The target is a bacterial transcriptional regulator of the HxlR family: MEQKMTFEQAKSCPIQFVLAMTDTLNVISGKWKLQIIGALLFGKSRRFTEIQRTMPKITPRMLSKELKELELNGIVKRTVHDSTPVLVEYELTESARQLQEVMDSMIQWGISHREEAKREIALEKLAV

The starting binder is an antibody Fv: VH: EVQLVESGGGLVQPGGSLRLSCAASGFTFISSIMNWVRQAPGKGLEWVGEIKAPMAGSTTHYAESVKGRFTISRDDSKNSLYLQMNSLKTEDTAVYYCARLNQQISSSGRSYYVIDPWGQGTTVTVSS VL: DIVMTQTPLSLSVTPGQPASISCKSSQSFSDGSSLRYINWVLQKPGQSPQRLIYEVSNRASGVPDRFSGSGSGTDFTLKISRVEAEDVGVYYCMQSLRTTTFGQGTKLEIK

The predicted pose of the binder on its target:
Amino acid sequence: MEQKMTFEQAKSCPIQFVLAMTDTLNVISGKWKLQIIGALLFGKSRRFTEIQRTMPKITPRMLSKELKELELNGIVKRTVHDSTPVLVEYELTESARQLQEVMDSMIQWGISHREEAKREIALEKLAV
Amino acid sequence: EVQLVESGGGLVQPGGSLRLSCAASGFTFISSIMNWVRQAPGKGLEWVGEIKAPMAGSTTHYAESVKGRFTISRDDSKNSLYLQMNSLKTEDTAVYYCARLNQQISSSGRSYYVIDPWGQGTTVTVSS
Amino acid sequence: DIVMTQTPLSLSVTPGQPASISCKSSQSFSDGSSLRYINWVLQKPGQSPQRLIYEVSNRASGVPDRFSGSGSGTDFTLKISRVEAEDVGVYYCMQSLRTTTFGQGTKLEIK
């Protein structure tokens, strides 16, 4: 079956709805993938070294591996420009750029959650 | 509503220092690339510099005319952008705008980058 | 840095007549994905700049259909098919591929 499932069709089929979430996680989850996507999207970082500098603890070998996986999953497009020296640039695919609203929502929730956790800790210190 | 409000402009002598602020509201500031743009009296727009989102390392870039003298910073807990201006010169006299550079997605699903919104500007006059 | 060069720098146009503004970049934007960074901005008298055209040829919300943009590579053009009094202001081409740069601006006035 080569038919694409729409969002509305997935909502009416509970198993397909769960599989859609799982597919999303398989593509973007992991230690580094969302951070790479963020550098490409929220920083317009395009060169390997620019992306690496946003993640000081990533090794070049690991960054290369992560970028290749993102490329194979249609998240990142790698472009080699015929110049001297050769210029290699990375950017999000058009589909992956739509993750901006998802990432903004995740960031907003994370900020709210962290502030609530801080408040709970402060209240516990006051309460004995 | 999406809003940017600059402040801190004023009269300063050559060689002096001044700090501009920009208060942001109505959007996810922590995921935004923020810019300073200036306009000398009777002249065109001149980009001053940018600061990328924290997810991209909050890295900064500056126009050559201000490099080494101006420093852009952000305080994401206060949704605030700053421009520290040192060693001011008469040619730094301008209206200074803060502005957001943002990826947006059209109704057809195409992504594009715009500078929007712009603040109202704050006037800096460098005169002996 | 990518230099954006506008011509002319000033236009004086009789109402109802067309106007055309050229913008040339120092580097080519031939990759379709790089064109997303090419914009036109309008600054009306006494106002902050506002978006006009995005991704070379698309009108921002509220922009009349007498405005059109075109171009690729190093050459970009903004056209107004019939200039109206409300079109007075300074028009800037700009790019944000890596850093952001503006053209010098083209001041549009009514004869």

Binder residues carry H: or L: for the heavy or light chain, numbered sequentially along each; target residues have no prefix. The site includes a loop, Phe42 to Arg47, that offers an aromatic ring, backbone groups and the positive Lys44. A nearby helical stretch presents Glu94, Arg97, Gln98, Gln100 and Asp104. Every structure and every change in binding here is computed, and none is measured.

## Step 1: CDR-H1 and CDR-H3

Can you tell me whether combining H:Ile33Thr, H:Gln103Asn, H:Ile105Tyr and H:Ser111Asn improves or worsens binding?

Prediction: It worsens it greatly. In the starting design, H:Ile33 rests on Phe42, Gly43 and Lys44, H:Gln103 hydrogen-bonds to Arg97, H:Ile105 lies against Gln98, and H:Ser111 bonds to Glu94. The variant cannot be placed reliably, so its contacts offer no explanation. We keep the start as our working design.

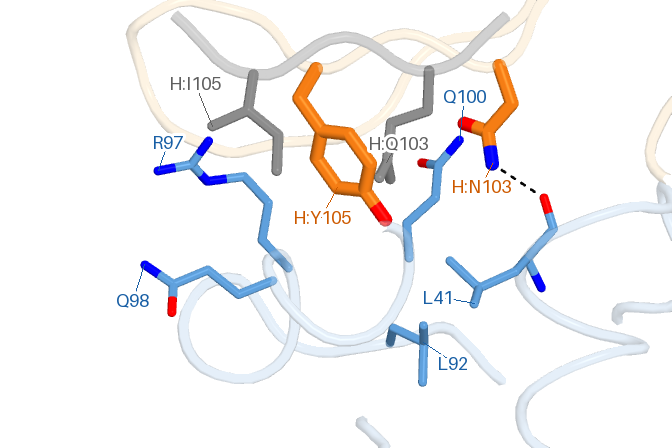
H:Gln103Asn and H:Ile105Tyr near Arg97, Gln98 and Gln100, with old side chains gray, new ones orange and target residues blue. Each close-up shows one of several predicted models, with close polar atoms joined by dashes; only those that persist from model to model count as bonds in the text.

## Step 2: H:31 and H:102

Would H:Ser31Thr with H:Asn102Lys hurt how this binder sticks?

Prediction: No, it should help. Threonine keeps serine's contact with Phe42 and its hydrogen bond to Asp104. Where asparagine only grazes Gln100, the longer, positive lysine forms a salt bridge with Asp104. That bridge is the likeliest gain, though neither mutation is tested alone. Both enter the working design.

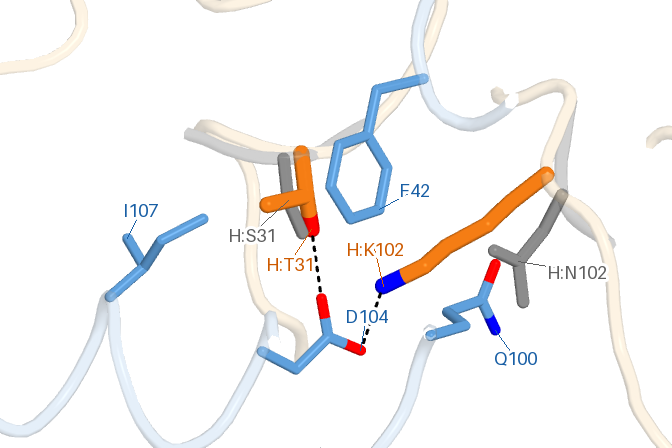
H:Ser31Thr and H:Asn102Lys beside Phe42, Gln100 and Asp104.

## Step 3: H:111 and CDR-L1

So if I introduce H:Ser111Tyr, L:Asp31Ser, L:Gly32Ser and L:Tyr37Trp, does binding go down?

Prediction: No, it goes up. H:Tyr111 gives up serine's side-chain bond to Glu94 but spreads across Arg97, Gln98 and Glu101, hydrogen-bonding to the last. L:Asp31Ser removes a negative charge near Glu91, plausibly easing repulsion. L:Ser32 makes no lasting contact, and L:Trp37 takes over tyrosine's place against Lys44. All four carry forward.

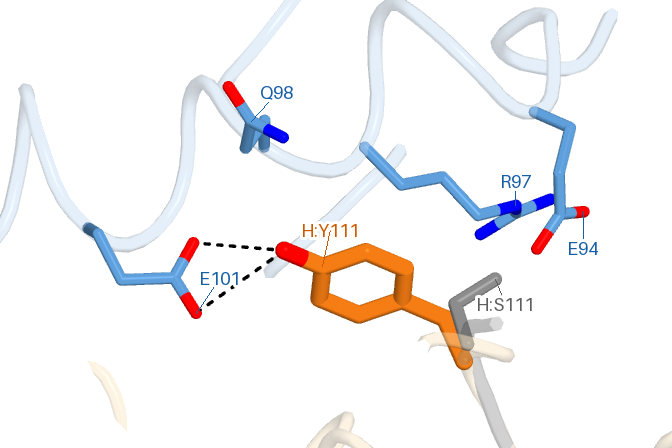
H:Ser111Tyr with Glu94, Arg97, Gln98 and Glu101.

## Step 4: L:37

Would swapping the working design for the L:Trp37Tyr variant improve binding?

Prediction: No, it's a lateral change. The smaller ring only brushes Lys44, and a salt bridge from H:Glu50 to that lysine disappears, but H:Tyr113 now lies against it, perhaps compensating. Tryptophan thus seems inessential to the previous gain, though we keep it.

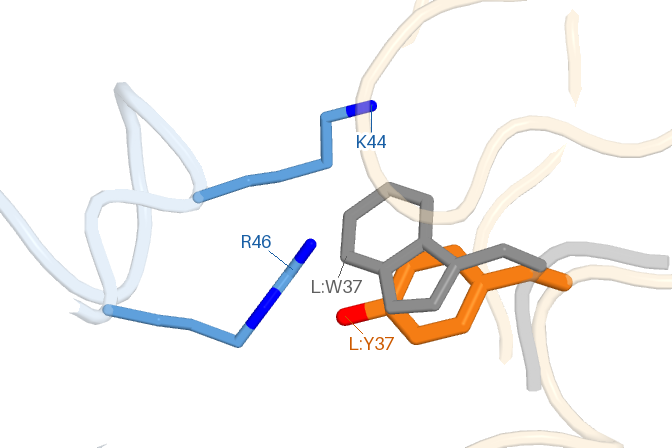
L:Trp37Tyr beside Lys44 and Arg46.

## Step 5: Across three loops

Do H:Ala56His, H:Gln103Ser, H:Tyr113Ala and L:Ser96Asp together improve or worsen binding?

Prediction: They worsen it sharply. The mutations remove side chains that hydrogen-bond to Arg97 and the Leu41 backbone, add bulk near Ala39, and put an acid by Lys44. With no trustworthy model of the complex, we cannot divide the blame. None is kept.

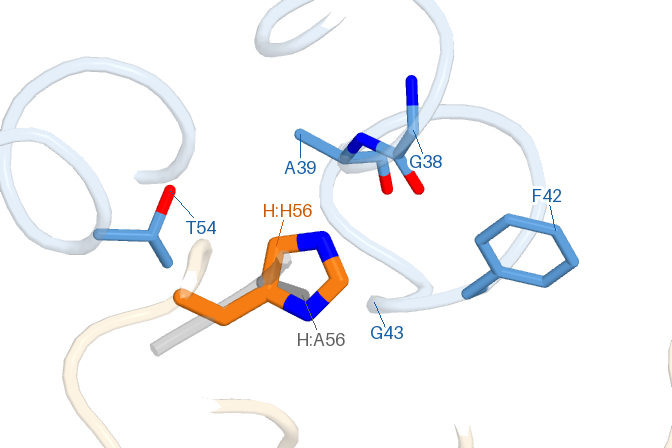
H:Ala56His near Ala39, Phe42, Gly43 and Thr54.

## Step 6: H:111 and L:37

Would H:Tyr111Glu with L:Trp37Asp hurt the binder's hold?

Prediction: Yes, badly, and we keep neither. Acids might seem to suit Arg97 and Lys44, but they replace rings that lie against those residues, and H:Glu111 would also be near the acidic Glu94 and Glu101. Lost packing and repulsion remain guesses, since no dependable bound structure emerges.

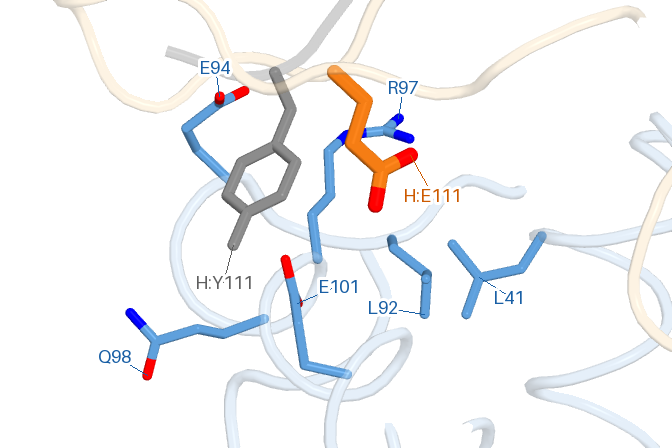
H:Tyr111Glu laid onto the earlier design's pose, near Glu94, Arg97 and Glu101.

## Step 7: H:113

If I introduce H:Tyr113Ala alone, does binding go down?

Prediction: Yes, it drops steeply. Tyrosine hydrogen-bonds to the Leu41 backbone, whereas alanine holds on to nothing. The H:Lys102 bridge to Asp104 and the H:Gln103 bond to the Arg97 backbone also vanish, suggesting that the tyrosine braces CDR-H3. It stays.

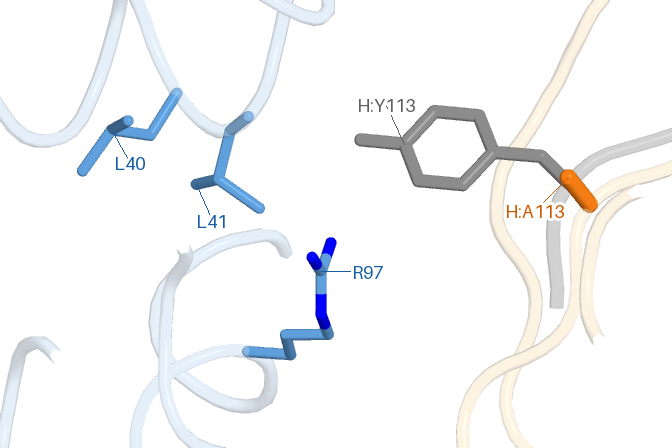
H:Tyr113Ala with Leu40, Leu41 and Arg97.

## Step 8: H:31

Would moving to the H:Thr31Phe variant improve our binder?

Prediction: No, it's a large setback. Threonine both touches Phe42 and hydrogen-bonds to Asp104. Phenylalanine is much bulkier and has no hydroxyl for that bond, which may be the cost, although the variant's placement is too uncertain to tell. We keep threonine.

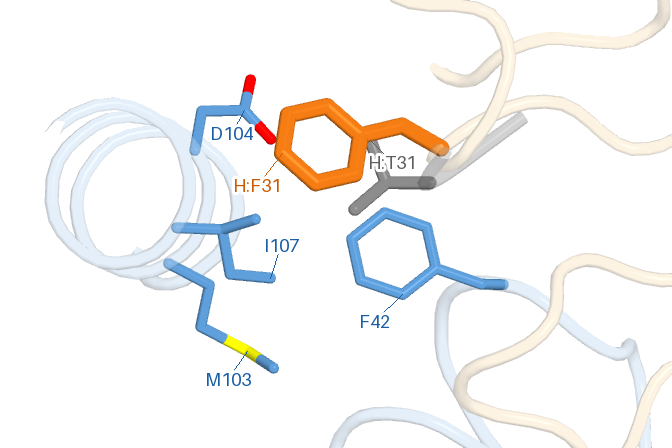
H:Thr31Phe near Phe42, Asp104 and Ile107.

## Step 9: L:36 and L:97

Can you tell me whether L:Arg36Asp with L:Leu97Gln improves or worsens binding?

Prediction: It worsens it severely. L:Arg36 bridges to Glu94 and lies along Arg97 despite their like charges; aspartate does neither. Glutamine keeps leucine's packing against Arg46 but loses the backbone hydrogen bond, and the H:Lys102 bridge also goes. Reversing the charge near Glu94 is a reasonable suspect. We discard both.

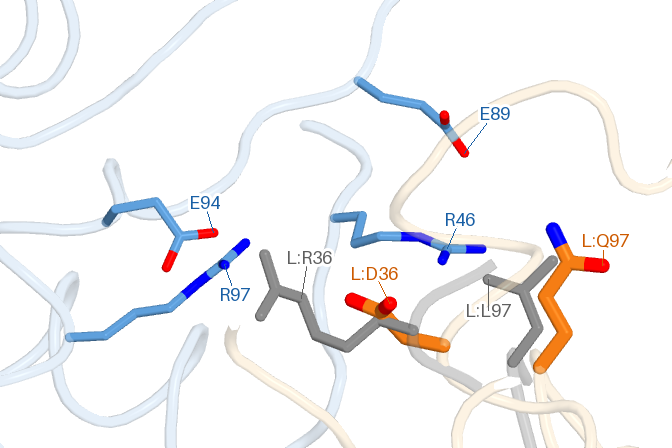
L:Leu97Gln and L:Arg36Asp with Arg46, Glu94 and Arg97.

## Step 10: All three heavy loops

Would H:Thr31Phe, H:Lys52Glu, H:Gln103Asn and H:Tyr111Asn together hurt binding?

Prediction: Yes, a great deal. Here H:Phe31 finds room against Phe42 and Ile107, but without the Asp104 hydrogen bond. H:Glu52 bonds to the backbone of Lys44 instead of Gly43. H:Asn103 holds Gln100 but lets go of Arg97, H:Asn111 contacts only Arg97, and the H:Lys102 bridge breaks. The new contacts apparently cannot repay these losses, and the working design stands.

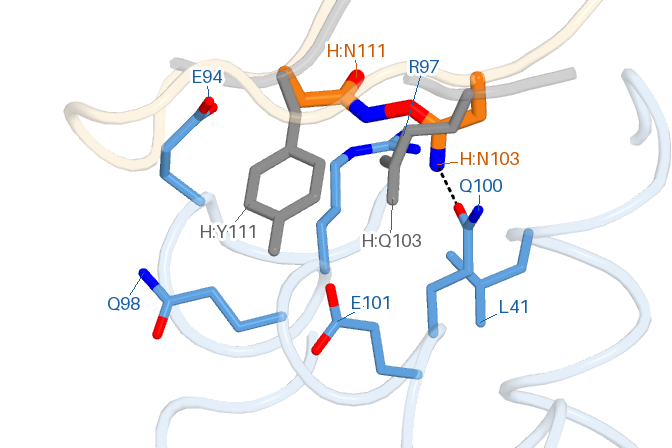
H:Gln103Asn and H:Tyr111Asn near Arg97, Gln98, Gln100 and Glu101.

## Step 11: H:101

So if I introduce H:Leu101Glu, does binding go down?

Prediction: No, it holds about steady. Glutamate keeps leucine's contact with Lys44 and adds a salt bridge, but Lys44 loses its bridge to H:Glu50 and its bond to the L:Arg98 backbone. The lysine seems merely to change partners. Leucine stays.

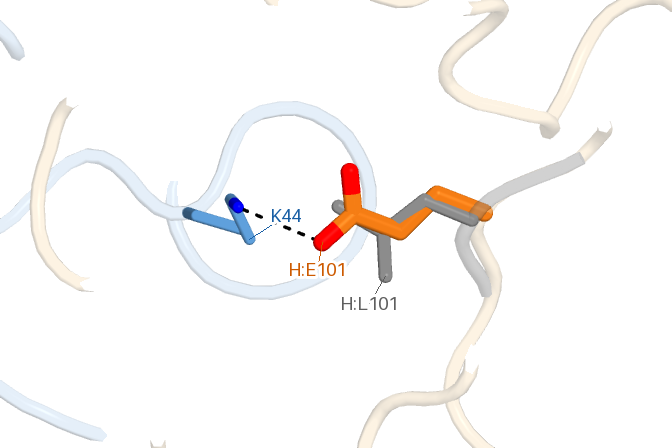
H:Leu101Glu beside Lys44.

## Step 12: H:103 and H:111

Would a variant with H:Gln103Ser and H:Tyr111Leu improve on the working design?

Prediction: No, it's a major setback. Serine is probably too short to reproduce glutamine's bonds to Arg97, and leucine cannot make tyrosine's bond to Glu101. This is chemical reasoning only, as the variant settles into no convincing position. Neither is adopted.

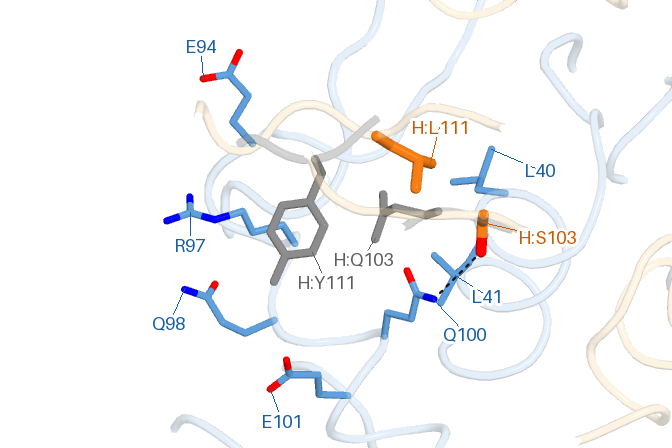
H:Tyr111Leu and H:Gln103Ser with Arg97, Gln100 and Glu101.

## Step 13: H:103

Does H:Gln103His improve or worsen binding?

Prediction: It worsens it. Histidine looks well connected, touching Leu41 and hydrogen-bonding to Arg97 and Gln100. Yet it lacks glutamine's bond to the Arg97 backbone, and neighboring H:Lys102 loses both Gln100 and Asp104. The rigid ring may unsettle the loop, so judge a mutation by its neighbors too. Glutamine remains.

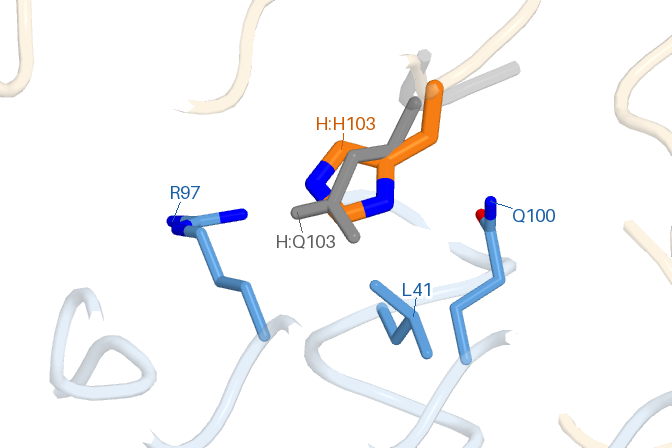
H:Gln103His among Leu41, Arg97 and Gln100.

## Step 14: H:52

Would H:Lys52Tyr hurt how this binder sticks?

Prediction: No, it should help, actually. Lysine touches Gly43 and bonds to its backbone; tyrosine forgoes that bond and covers both Gly43 and Lys44, while H:Leu101 leaves Lys44. A broad, neutral ring plausibly suits this positive loop better than another positive charge. H:Tyr52 joins the working design.

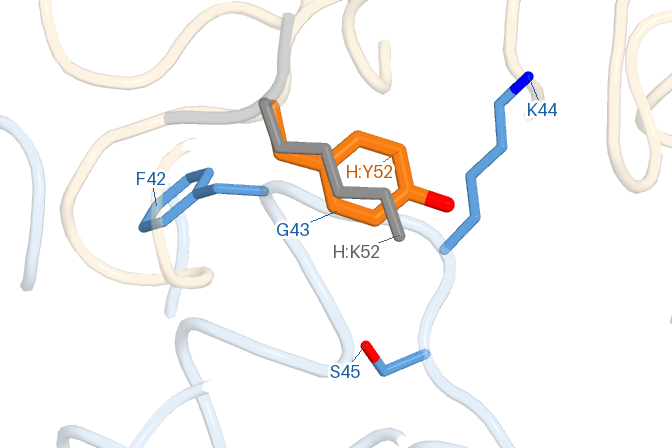
H:Lys52Tyr beside Phe42, Gly43 and Lys44.

## Step 15: CDR-H2 and L:37

If I introduce H:Glu50Asp, H:Ala53Val, H:Met55Ser and L:Trp37Tyr, does binding go down?

Prediction: Yes, it falls a long way, and we keep none of them. In the working design, H:Glu50 bridges to Lys44, H:Ala53 pairs backbones with Phe42, and H:Met55 nestles among Leu34, Gly38, Phe42 and Met103. L:Trp37Tyr looks neutral in step 4, so suspicion falls on the heavy chain, but there is no reliable structure to narrow it further.

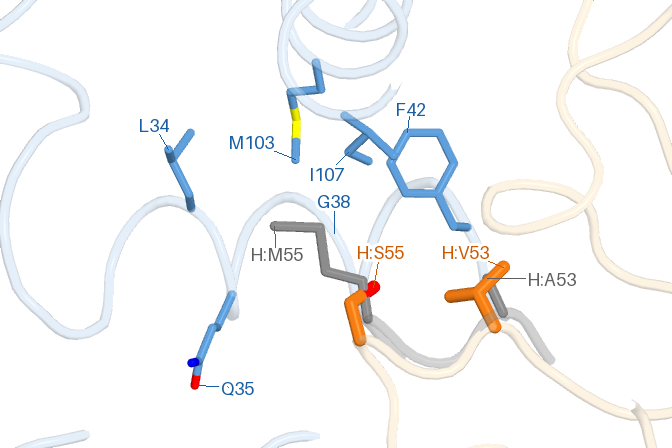
H:Met55Ser and H:Ala53Val laid onto the earlier design's pose, near Leu34, Phe42 and Met103.

## Step 16: CDR-H2 and L:33

Would swapping in H:Tyr52His, H:Ala53Thr, H:Gly57Arg and L:Ser33Thr improve our binder?

Prediction: No, it's a severe setback. Histidine still covers Gly43 and Lys44, H:Arg57 reaches Thr54 and Pro56, and L:Thr33 bonds to Glu91. However, H:Thr53 trades the backbone pairing with Phe42 for a side-chain bond, H:Met55 loses Leu34, and H:Ala56 loses Ala39. CDR-H2 may be less well seated despite its added contacts. All four are dropped.

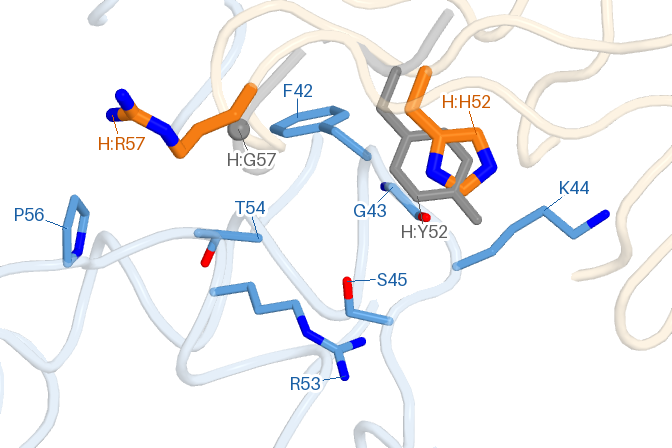
H:Tyr52His and H:Gly57Arg with Gly43, Lys44, Thr54 and Pro56.

## Step 17: H:52 and H:102

Can you tell me whether H:Tyr52Arg with H:Lys102Asn improves or worsens binding?

Prediction: It worsens it. Arginine keeps the packing and bonds to the Gly43 backbone, but brings positive charge close to Lys44. Asparagine loses Gln100 and the Asp104 salt bridge. Either could contribute, consistent with steps 2 and 14, and neither is kept.

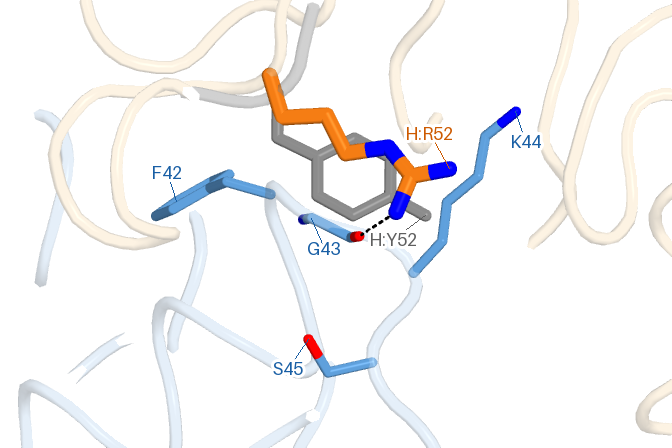
H:Tyr52Arg beside Gly43, Lys44 and Ser45.

## What this target wants

The best design is the one from step 14, predicted to bind far better than the start: VH: EVQLVESGGGLVQPGGSLRLSCAASGFTFITSIMNWVRQAPGKGLEWVGEIYAPMAGSTTHYAESVKGRFTISRDDSKNSLYLQMNSLKTEDTAVYYCARLKQQISSSGRYYYVIDPWGQGTTVTVSS VL: DIVMTQTPLSLSVTPGQPASISCKSSQSFSSSSSLRWINWVLQKPGQSPQRLIYEVSNRASGVPDRFSGSGSGTDFTLKISRVEAEDVGVYYCMQSLRTTTFGQGTKLEIK

It carries H:Ser31Thr, H:Lys52Tyr, H:Asn102Lys, H:Ser111Tyr, L:Asp31Ser, L:Gly32Ser and L:Tyr37Trp.

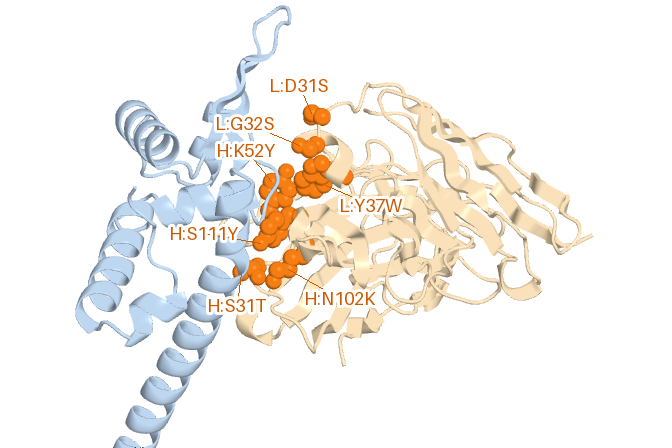
The final complex, with the target pale blue, the binder pale orange and side chains that differ from the start as orange spheres.

Along the helical stretch, the predictions favor a small hydroxyl-bearing residue at H:31 and lysine at H:102 for Asp104, glutamine at H:103 for Arg97, tyrosine at H:111 over Arg97 and Gln98, and arginine at L:36 for Glu94. Around the loop, they favor tyrosine at H:113 for the Leu41 backbone, tyrosine at H:52 over Gly43 and Lys44, and a small H:Ala53 and hydrophobic H:Met55 against Phe42. Single mutations support the choices at H:31, H:52, H:103 and H:113; the rest are inferred from combinations and contacts.

The predictions tolerate either tyrosine or tryptophan at L:37, and leucine or glutamate at H:101. They argue against bulk at H:31, positive charge at H:52, shorter side chains at H:103 or H:113, and acids near Glu94. Above all, they disfavor buying new contacts at the expense of the backbone bonds to Leu41, Phe42 and Arg97 or the salt bridge to Asp104.